User: The target is a discoidin domain-containing protein from Bacteroidales.

Target sequence: MNKQYQYNGVTTLTDGLKGNGNYKTGRWIAFYRNDMDVTIDLQQPTEISSVAFTTCVEKGDWVFDARGFTVEVSDDGNNFTEVASEEYPAMKESDRNGLYEHKLTFTLVQARYVRVLVPSEKSIPQWHGGRGNSGFLFVDEVTIE

Starting antibody Fv, each chain numbered sequentially: VH: QVQLQQSGPELVRPGASVKMSCKASGYDFTERTMHWVKQRPGQALEWIGMIYPFSGSATLNQKFRGKATLNVDKSSNTAYMQLSSLTSEDSAVYYCARRKDMILYWGQGTTLTVSS VL: DIQMTQSPASLSASVGETVTITCRASENIYNFLTWYQQKQGKSPQLLVYNANNLAEGVPSRFSGSGSGTQFSLKINSLQPEDFGGYFCQHPSPVYDTFGGGTKLEVK

Folding the sequences together gives this model.
């Protein structure tokens, strides 16, 4: 997490969810040359079947969408099992700036700890003036249900 | 050819408001942030804020909250800045600048003079 | 917010001398540091982007260096047209900051 680029102050993605609640960050969390790799403690064993997050894209400021999304779960915070994963293609020039919603659904599991791994863009596409450089990843609100 | 054409000089009295324009051409207006920068005579540049023309969402420097308001008109490819409750401290040259690949490209500036 | 500290605020030098202007960032800004020249009464003109890339048309006597928090603009063998104002800028997706500027004057 690159705190120097946070929008509207500092926010955490931490604090456990109770039941199917949401984390509300109220502000963007930035990653540059690194990935989002956060573990959320739900505080108690909780039945869950989905995880979602929102990205912001502003290509002219080198802010690009996620390149993937992986969810792992654990009962003890030490031994994690993957429950869903997806890779995303690099953005095309025709893709608009704006907000992008990403959601993984999976067979209902009981877990206390949820690890959310979201790779950032490491090589801006060739159609872009920043080609070959890393992009910023901005994430708002992680939702576990 | 990319151009940012700013509105002409303004002479206004204290307490008034003013609205400046920055008309963009030669690029996709909705794909680049538009920035506003203040420079008093002989002084450093101050970043006022930026606006994302696609959504109309703006981010302001805290110093300019309550002073500046940023807007866009996508149909005319024009960005606007309104300055309110003007004082002599607001007398400056104001630049618009579009961002491309982390670089600012500047308009010619609008001179604002606030005088009794 | 990231603060940029530029030094010196003013500098006197003769044609043919080499000068160095510095900018320090309050936090790591990687290579996101831009240098502009501003002649009196004119808008800023790009010199260097991403810390060390010379903009098209800028003479090779200009060079930028640094990364992280410490950055420099060097002008070798000053020419008469090099006197004027110089600013660093940190661009970011959330806000921009400018250094305080350096006025380069003929001695």
């Amino acid at each position: 997490m690159n705190k120097q680029y946070q929008y509207n102050g500092v926010t955490t993605l931490t604090d456990g969810l109770k039941g199917n609640g949401n984390y509300k960050t109220g502000r963007w969390i930035a990653f540059y040359r690194n990935d989002m790799d956060v573990t959320i403690d739900l505080q108690q064993p909780t039945e869950i079947s989905s995880v979602a997050f929102t990205t912001c894209v502003e290509k002219g400021d080198w802010v690009f969408d996620a390149r993937g999304f992986t969810v792992e779960v654990s009962d003890d915070g030490n031994n994690f099992t993957e429950v869903a994963s997806e890779e995303y293609p690099a953005m095309k020039e025709s893709d608009r700036n704006g907000l992008y919603e990403h959601k993984l659904t999976f067979t209902l599991v009981q877990a206390r700890y949820v690890r959310v791994l979201v790779p950032s863009e490491k090589s801006i596409p060739q159609w872009h003036g920043g080609r070959g450089n890393s992009g910023f990843l901005f994430v708002d609100e992680v939702t576990i249900e | 050819q990319v151009q940012l054409q700013q509105s002409g000089p303004e002479l206004v009295r204290p307490g008034a408001s003013v609205k400046m324009s920055c008309k963009a051409s030669g690029y996709d207006f909705t794909e680049r942030t538009m920035h506003w920068v203040k420079q008093r005579p002989g002084q450093a540049l101050e970043w006022i804020g930026m606006i994302y023309p696609f959504s109309g969402s703006a981010t302001l420097n805290q110093k300019f909250r309550g002073k500046a308001t940023l807007n866009v008109d996508k149909s005319s490819n024009t960005a606007y800045m309104q300055l309110s409750s003007l004082t002599s401290e607001d007398s400056a040259v104001y630049y618009c600048a579009r961002r491309k690949d982390m670089i600012l490209y500047w308009g010619q500036g609008t001179t604002l003079t606030v005088s009794s | 917010d990231i603060q940029m500290t530029q030094s010196p605020a003013s500098l006197s030098a003769s044609v043919g001398e080499t000068v160095t202007i510095t900018c320090r960032a309050s936090e790591n800004i990687y290579n996101f540091l831009t240098w502009y020249q501003q002649k009196q009464g004119k808008s800023p003109q790009l010199l260097v982007y991403n810390a060390n890339n010379l903009a098209e048309g800028v003479p090779s006597r200009f060079s930028g260096s640094g990364s992280g928090t410490q950055f420099s603009l060097k002008i070798n063998s000053l020419q008469p047209e090099d006197f004027g104002g110089y600013f660093c800028q940190h661009p970011s997706p959330v806000y921009d900051t400018f250094g305080g500027g350096t006025k380069l004057e003929v001695k």

All structures here are computed, and whether a mutation helps, hurts or preserves binding is likewise a prediction, not a measurement.

I'm thinking about light Y30V/F32Y. Worth it?

Model: Probably not; binding is predicted to fall sharply. In the starting design, our reference, light Y30 hydrogen-bonds to target N2 and packs against target Y5 and Y32. Light F32 sits among target Y32, W62 and F136. The variant has no reliable pose. Valine gives up a ring and a hydroxyl, while tyrosine may crowd the aromatic cluster; either could be responsible.

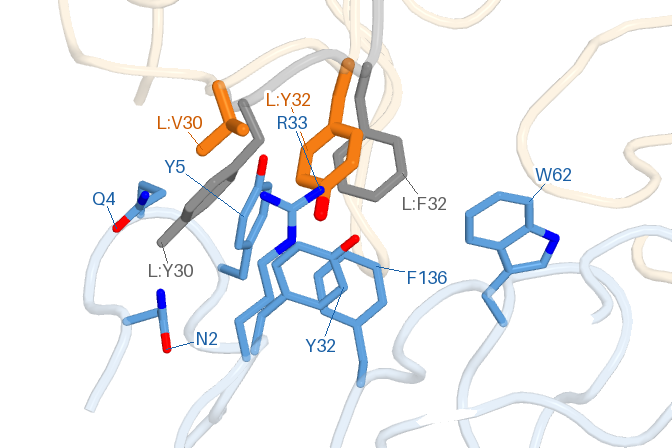
Light Y30V/F32Y laid onto the reference pose near target Y5, Y32, W62 and F136, with old side chains gray, new ones orange and target residues blue. The close-ups each come from a single predicted structure, whose polar contacts are dashed; a bond that most other predictions lack is treated as absent in the text.

User: Does heavy T33R/M102H cost us anything in binding?

Model: Yes, a large loss is predicted. Heavy T33 rests against target E58, while heavy M102 makes a backbone hydrogen bond with target G60 and packs on D61 and W62. The variant cannot be placed with confidence. Arginine might be too bulky despite the nearby acid, or histidine too rigid to replace methionine.

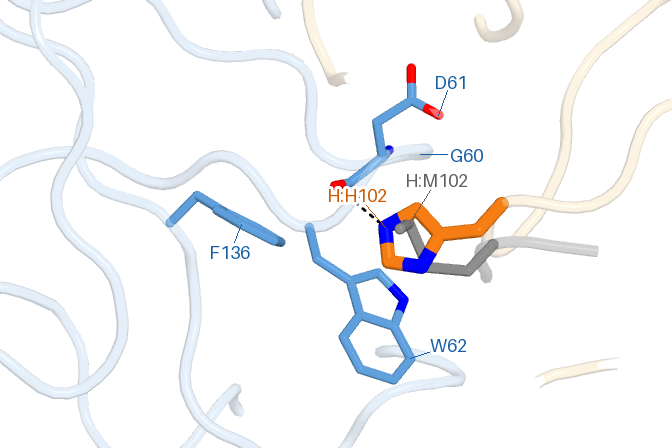
Heavy M102H beside target G60, D61, W62 and F136.

User: Does light Y30V/N50R leave binding intact?

Model: No, it is predicted to impair binding. Light R50 packs against target W62, which asparagine only grazed, but light V30 loses the tyrosine's contacts and just brushes target R33. Contacts with target E58, Y7 and Y5 disappear elsewhere. Both variants carrying Y30V fare poorly, casting suspicion on it without isolating it.

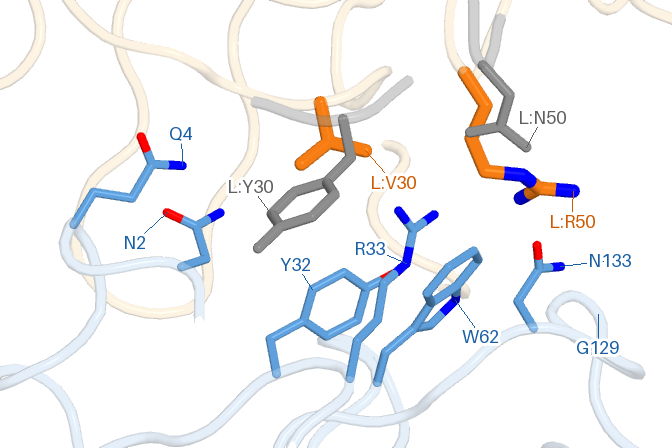
Light Y30V/N50R near target N2, Y32, R33 and W62.

User: Is binding lower or higher after heavy E31S/R99G?

Model: Much lower, by prediction. The reference has salt bridges from heavy E31 to target K59 and from heavy R99 to target D61. This variant removes both charges, and no dependable pose emerges. Lost charge pairing is a plausible cause, though glycine could also loosen CDR-H3.

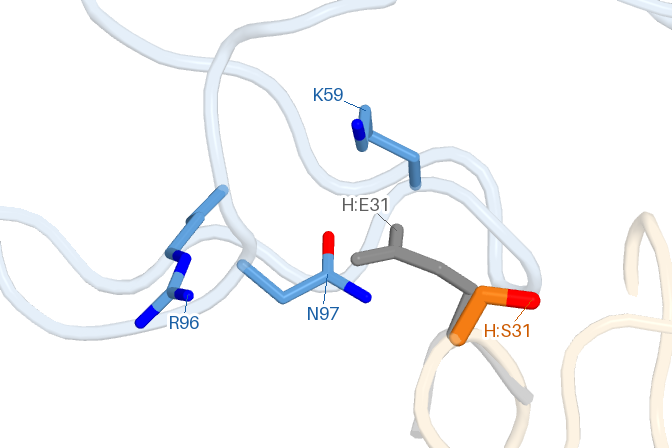
Heavy E31S on the reference pose, near target K59, R96 and N97.

User: Does heavy R99Y with light Y95N do anything to binding at all?

Model: Yes, it is predicted to weaken it greatly. Tyrosine cannot reproduce heavy R99's salt bridge to target D61, and asparagine may be too short for light Y95's hydrogen bond to the backbone of target Q4. With the pose uncertain, both explanations are inferences.

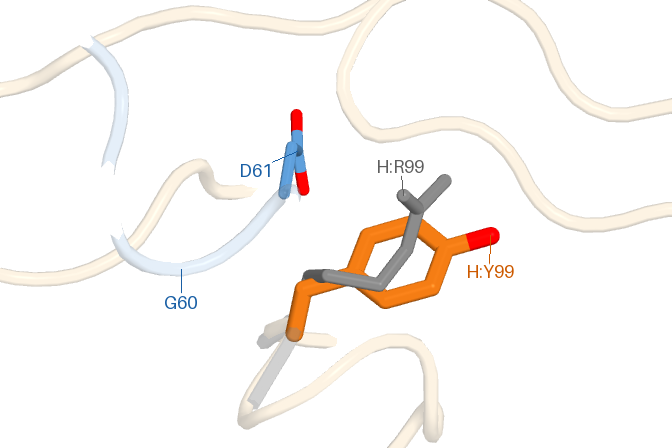
Heavy R99Y on the reference pose, beside target G60 and D61.

User: Would heavy L104F with light N53K be worth it?

Model: Probably not; binding is expected to fall. Neither position touches the target consistently, before or after. Yet heavy E31, T33 and T59 lose their contacts with target K59, E58 and Y7. The mutated residues' own contacts do not explain this; the effect may be indirect.

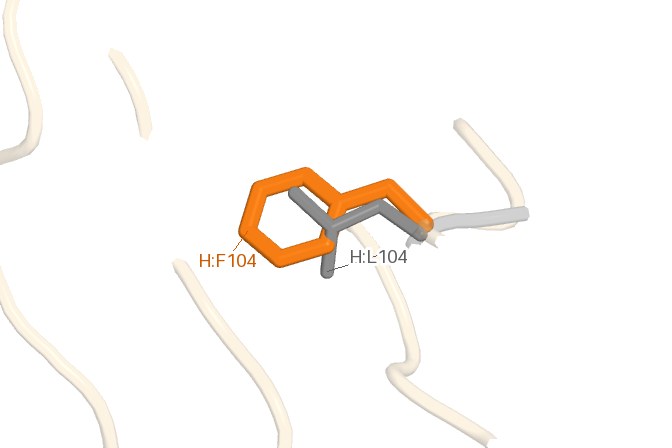
Heavy L104F, with no target residue close enough to draw.

User: Do we lose any binding with heavy T59F/K100S?

Model: Yes, a loss is predicted. Heavy position 59 packs on target Y7 either way, and heavy position 100 still only skims target G60. Heavy R32 gains contact with G60, while heavy R99 stops packing against target D61. These shifts offer no clear explanation.

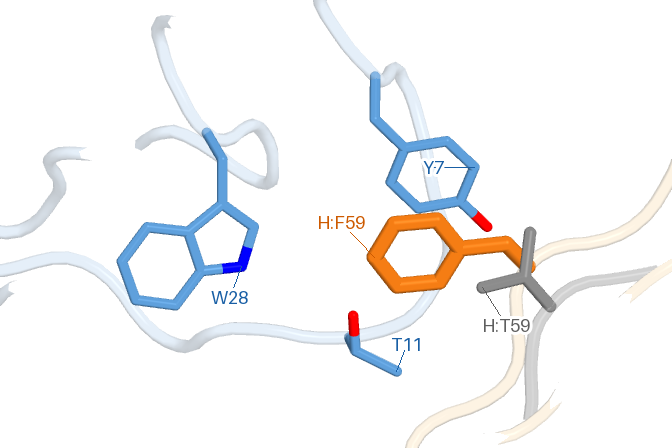
Heavy T59F near target Y7, T11 and W28.

User: Does binding survive heavy M102N with light N28Q?

Model: The prediction is that it is badly impaired. Light N28 has a backbone hydrogen bond to target Q4, and heavy M102 lies against target D61 and W62. The variant yields no trustworthy pose. As with histidine earlier, a polar residue may substitute poorly for methionine beside tryptophan, though neither mutation appears alone.

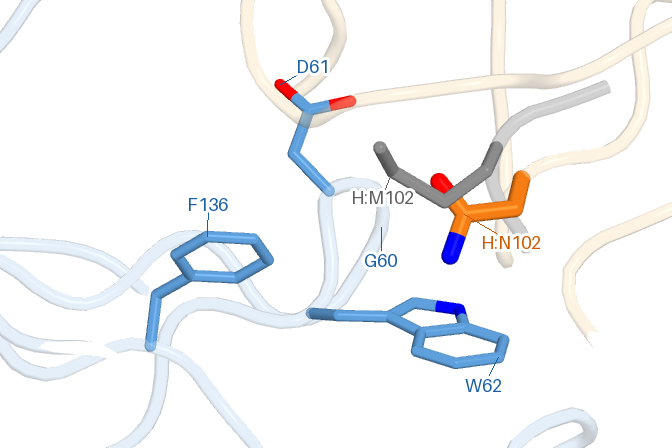
Heavy M102N beside target G60, D61, W62 and F136.

User: Lower or higher after heavy D101T with light Y30N?

Model: Far lower, as modelled. Heavy D101 in CDR-H3 bonds backbone to backbone with target G60 and packs on G129. The variant's placement is unresolved. Branched threonine might fit poorly between these glycine-containing loops, and light position 30 again loses its ring.

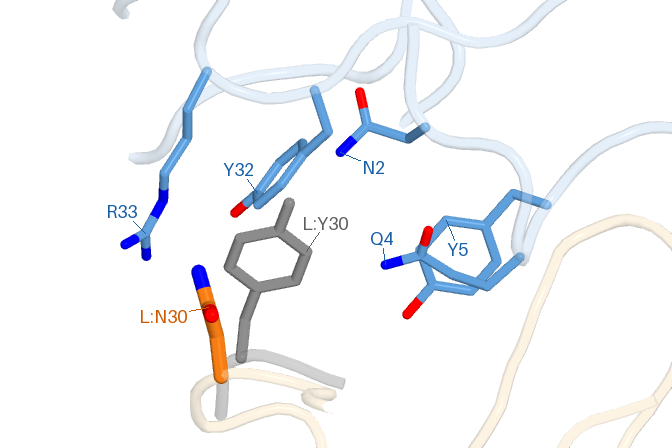
Light Y30N on the reference pose, near target N2, Y5 and Y32.

User: Does heavy E31Q/D101E have any effect?

Model: Yes, it is predicted to weaken binding considerably. The pose shifts, and heavy Q31 trades the salt bridge with target K59 for hydrogen bonds and packing with N97. Heavy E101 keeps the backbone bond to target G60 but loses G129. The new contacts apparently cannot offset the lost charge pair, the longer acid, or both.

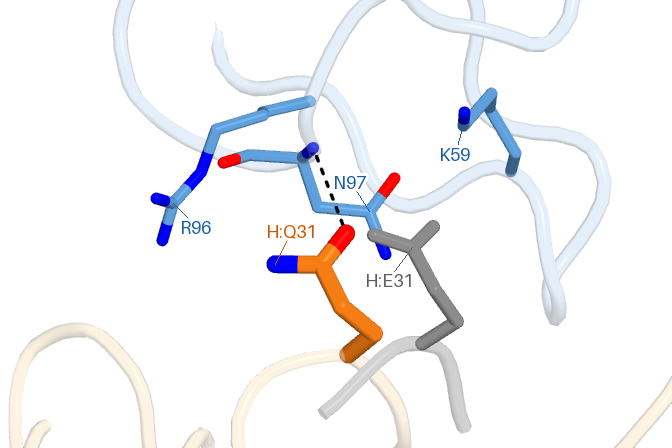
Heavy E31Q near target K59, R96 and N97.

User: How about light F32M/V94P? Worth it?

Model: Probably not; predicted binding drops. The antibody adopts a different pose. Light M32 touches target F138 instead of Y32, W62 and F136, and light P94 touches target E58 instead of Y5, Y7 and F138. The original ring and valine may together help seat the light chain on these aromatics.

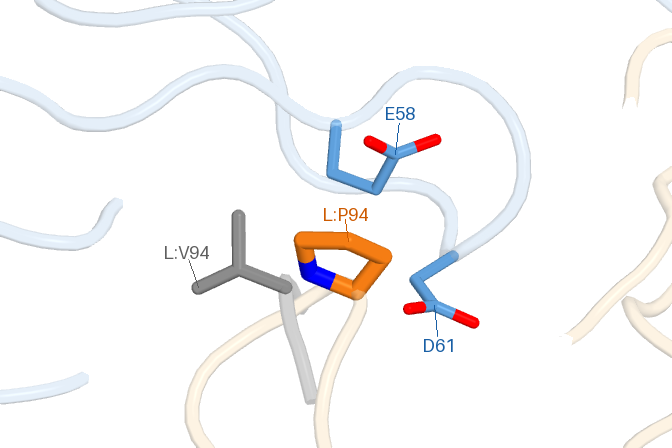
Light V94P near target E58 and D61, with the old binder laid onto the new pose.

User: Is there a binding cost to heavy E31T/D101L?

Model: Yes, a steep one is predicted, with no convincing pose. Threonine cannot form heavy E31's salt bridge to target K59, and leucine puts a nonpolar group near the polar backbone around target G129. Either could be costly.

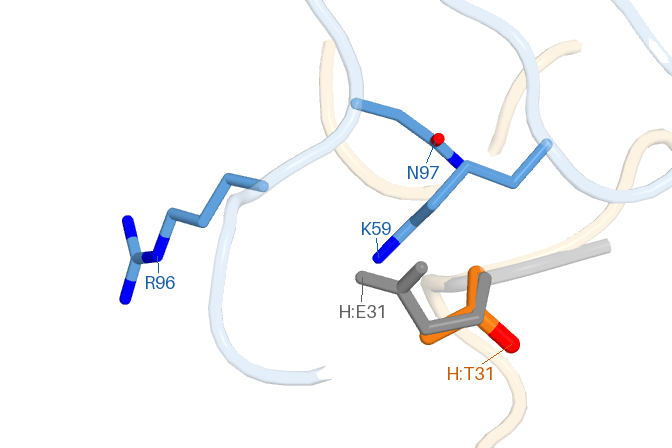
Heavy E31T on the reference pose, near target K59, R96 and N97.

User: Does heavy D101N with light N50I leave binding intact?

Model: Yes, and it is predicted to improve it, so this becomes the reference. Heavy N101 keeps the contacts with target G60 and G129, adding hydrogen bonds to W62 and the backbone of G129 and G130. Its amide preserves aspartate's shape while donating hydrogen bonds, a combination that threonine, glutamate and leucine lack.

Light I50 now packs on target W62, and heavy E31 on N97. Light R50 also reached W62 in a weaker-scoring variant, so that contact guarantees nothing. The two mutations share the credit.

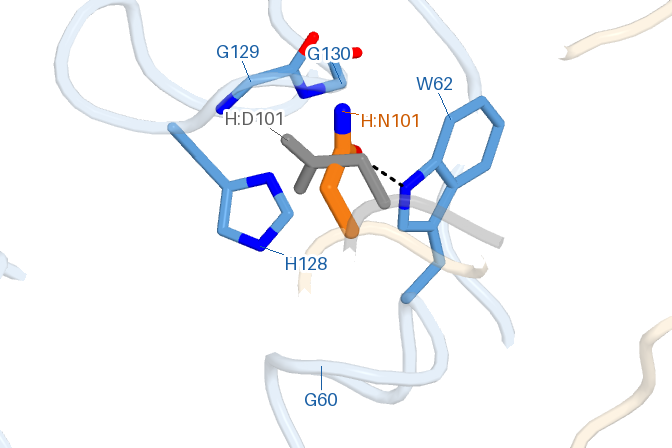
Heavy D101N among target G60, W62, H128, G129 and G130.

User: Is binding lower or higher after adding heavy R32S and light F32H?

Model: Higher, by prediction, and both are carried into the reference. Light H32 retains the packing on target Y32, W62 and F136 and adds a hydrogen bond to Y32. A compact polar ring may suit this spot better than the larger tyrosine or flexible methionine.

Heavy S32 grazes target E58, where arginine had no steady contact, and light N31 gains a hydrogen bond to target N133. Light I2 and N28 let go of target Q4, and heavy E31 loses a hydrogen bond to N97. Neither mutation's contribution is isolated.

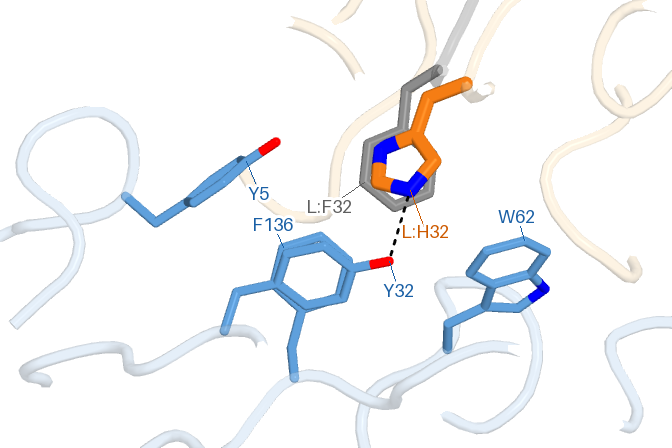
Light F32H among target Y5, Y32, W62 and F136.

User: Does adding heavy Y52R/F54R do anything to binding?

Model: Yes, it is predicted to strengthen it, giving a new reference. In CDR-H2, heavy R52 replaces tyrosine's packing on target Y23 and E58 with a salt bridge to E58. Heavy R54 gives up phenylalanine's contact with target G98 and sits near R96, a potentially repulsive pairing. The salt bridge plausibly outweighs this, but the mutations only appear together.

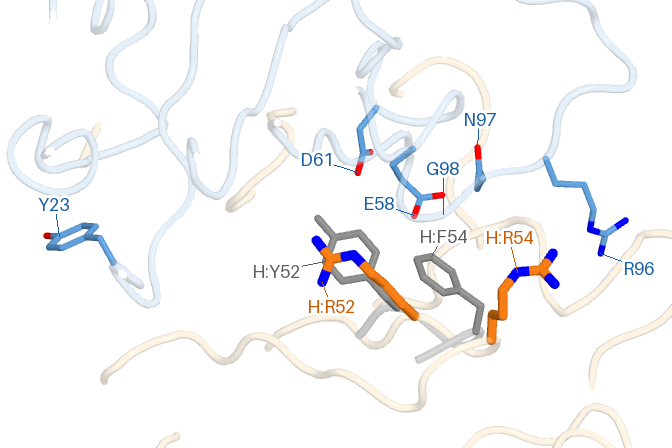
Heavy Y52R/F54R near target Y23, E58, R96 and G98.

User: Which design is best overall, and what does this target want?

Model: The best combines heavy R32S/Y52R/F54R/D101N with light F32H/N50I. It is predicted to bind far better than the start, with a confidently modelled interface.

Final sequence: VH: QVQLQQSGPELVRPGASVKMSCKASGYDFTESTMHWVKQRPGQALEWIGMIRPRSGSATLNQKFRGKATLNVDKSSNTAYMQLSSLTSEDSAVYYCARRKNMILYWGQGTTLTVSS VL: DIQMTQSPASLSASVGETVTITCRASENIYNHLTWYQQKQGKSPQLLVYIANNLAEGVPSRFSGSGSGTQFSLKINSLQPEDFGGYFCQHPSPVYDTFGGGTKLEVK

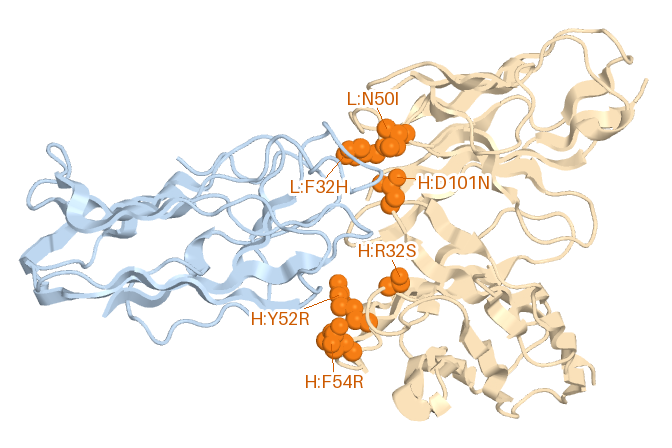
The final complex, with the target pale blue, the binder pale orange and side chains that differ from the start as orange spheres.

The predictions favor complementary charges on the heavy chain: arginines at 52 and 99 for target E58 and D61, and acids at 28 and 31 for target R96, which replaces K59 as heavy E31's partner. In CDR-H3, they favor a small amide at 101 for target W62, G129 and G130, and methionine at 102 against D61 and W62, with both backbones bonding to G60.

On the light chain, they favor rings and nonpolar groups against the target's aromatics: Y30 on target Y32, H32 on target Y32, W62 and F136, I50 on W62, and P93 and V94 on F138.

They argue against neutralizing heavy E31 or R99, lengthening or branching heavy 101, making heavy 102 polar, or removing the rings at light 30 and 32. Because every variant pairs two mutations, these preferences remain inferences.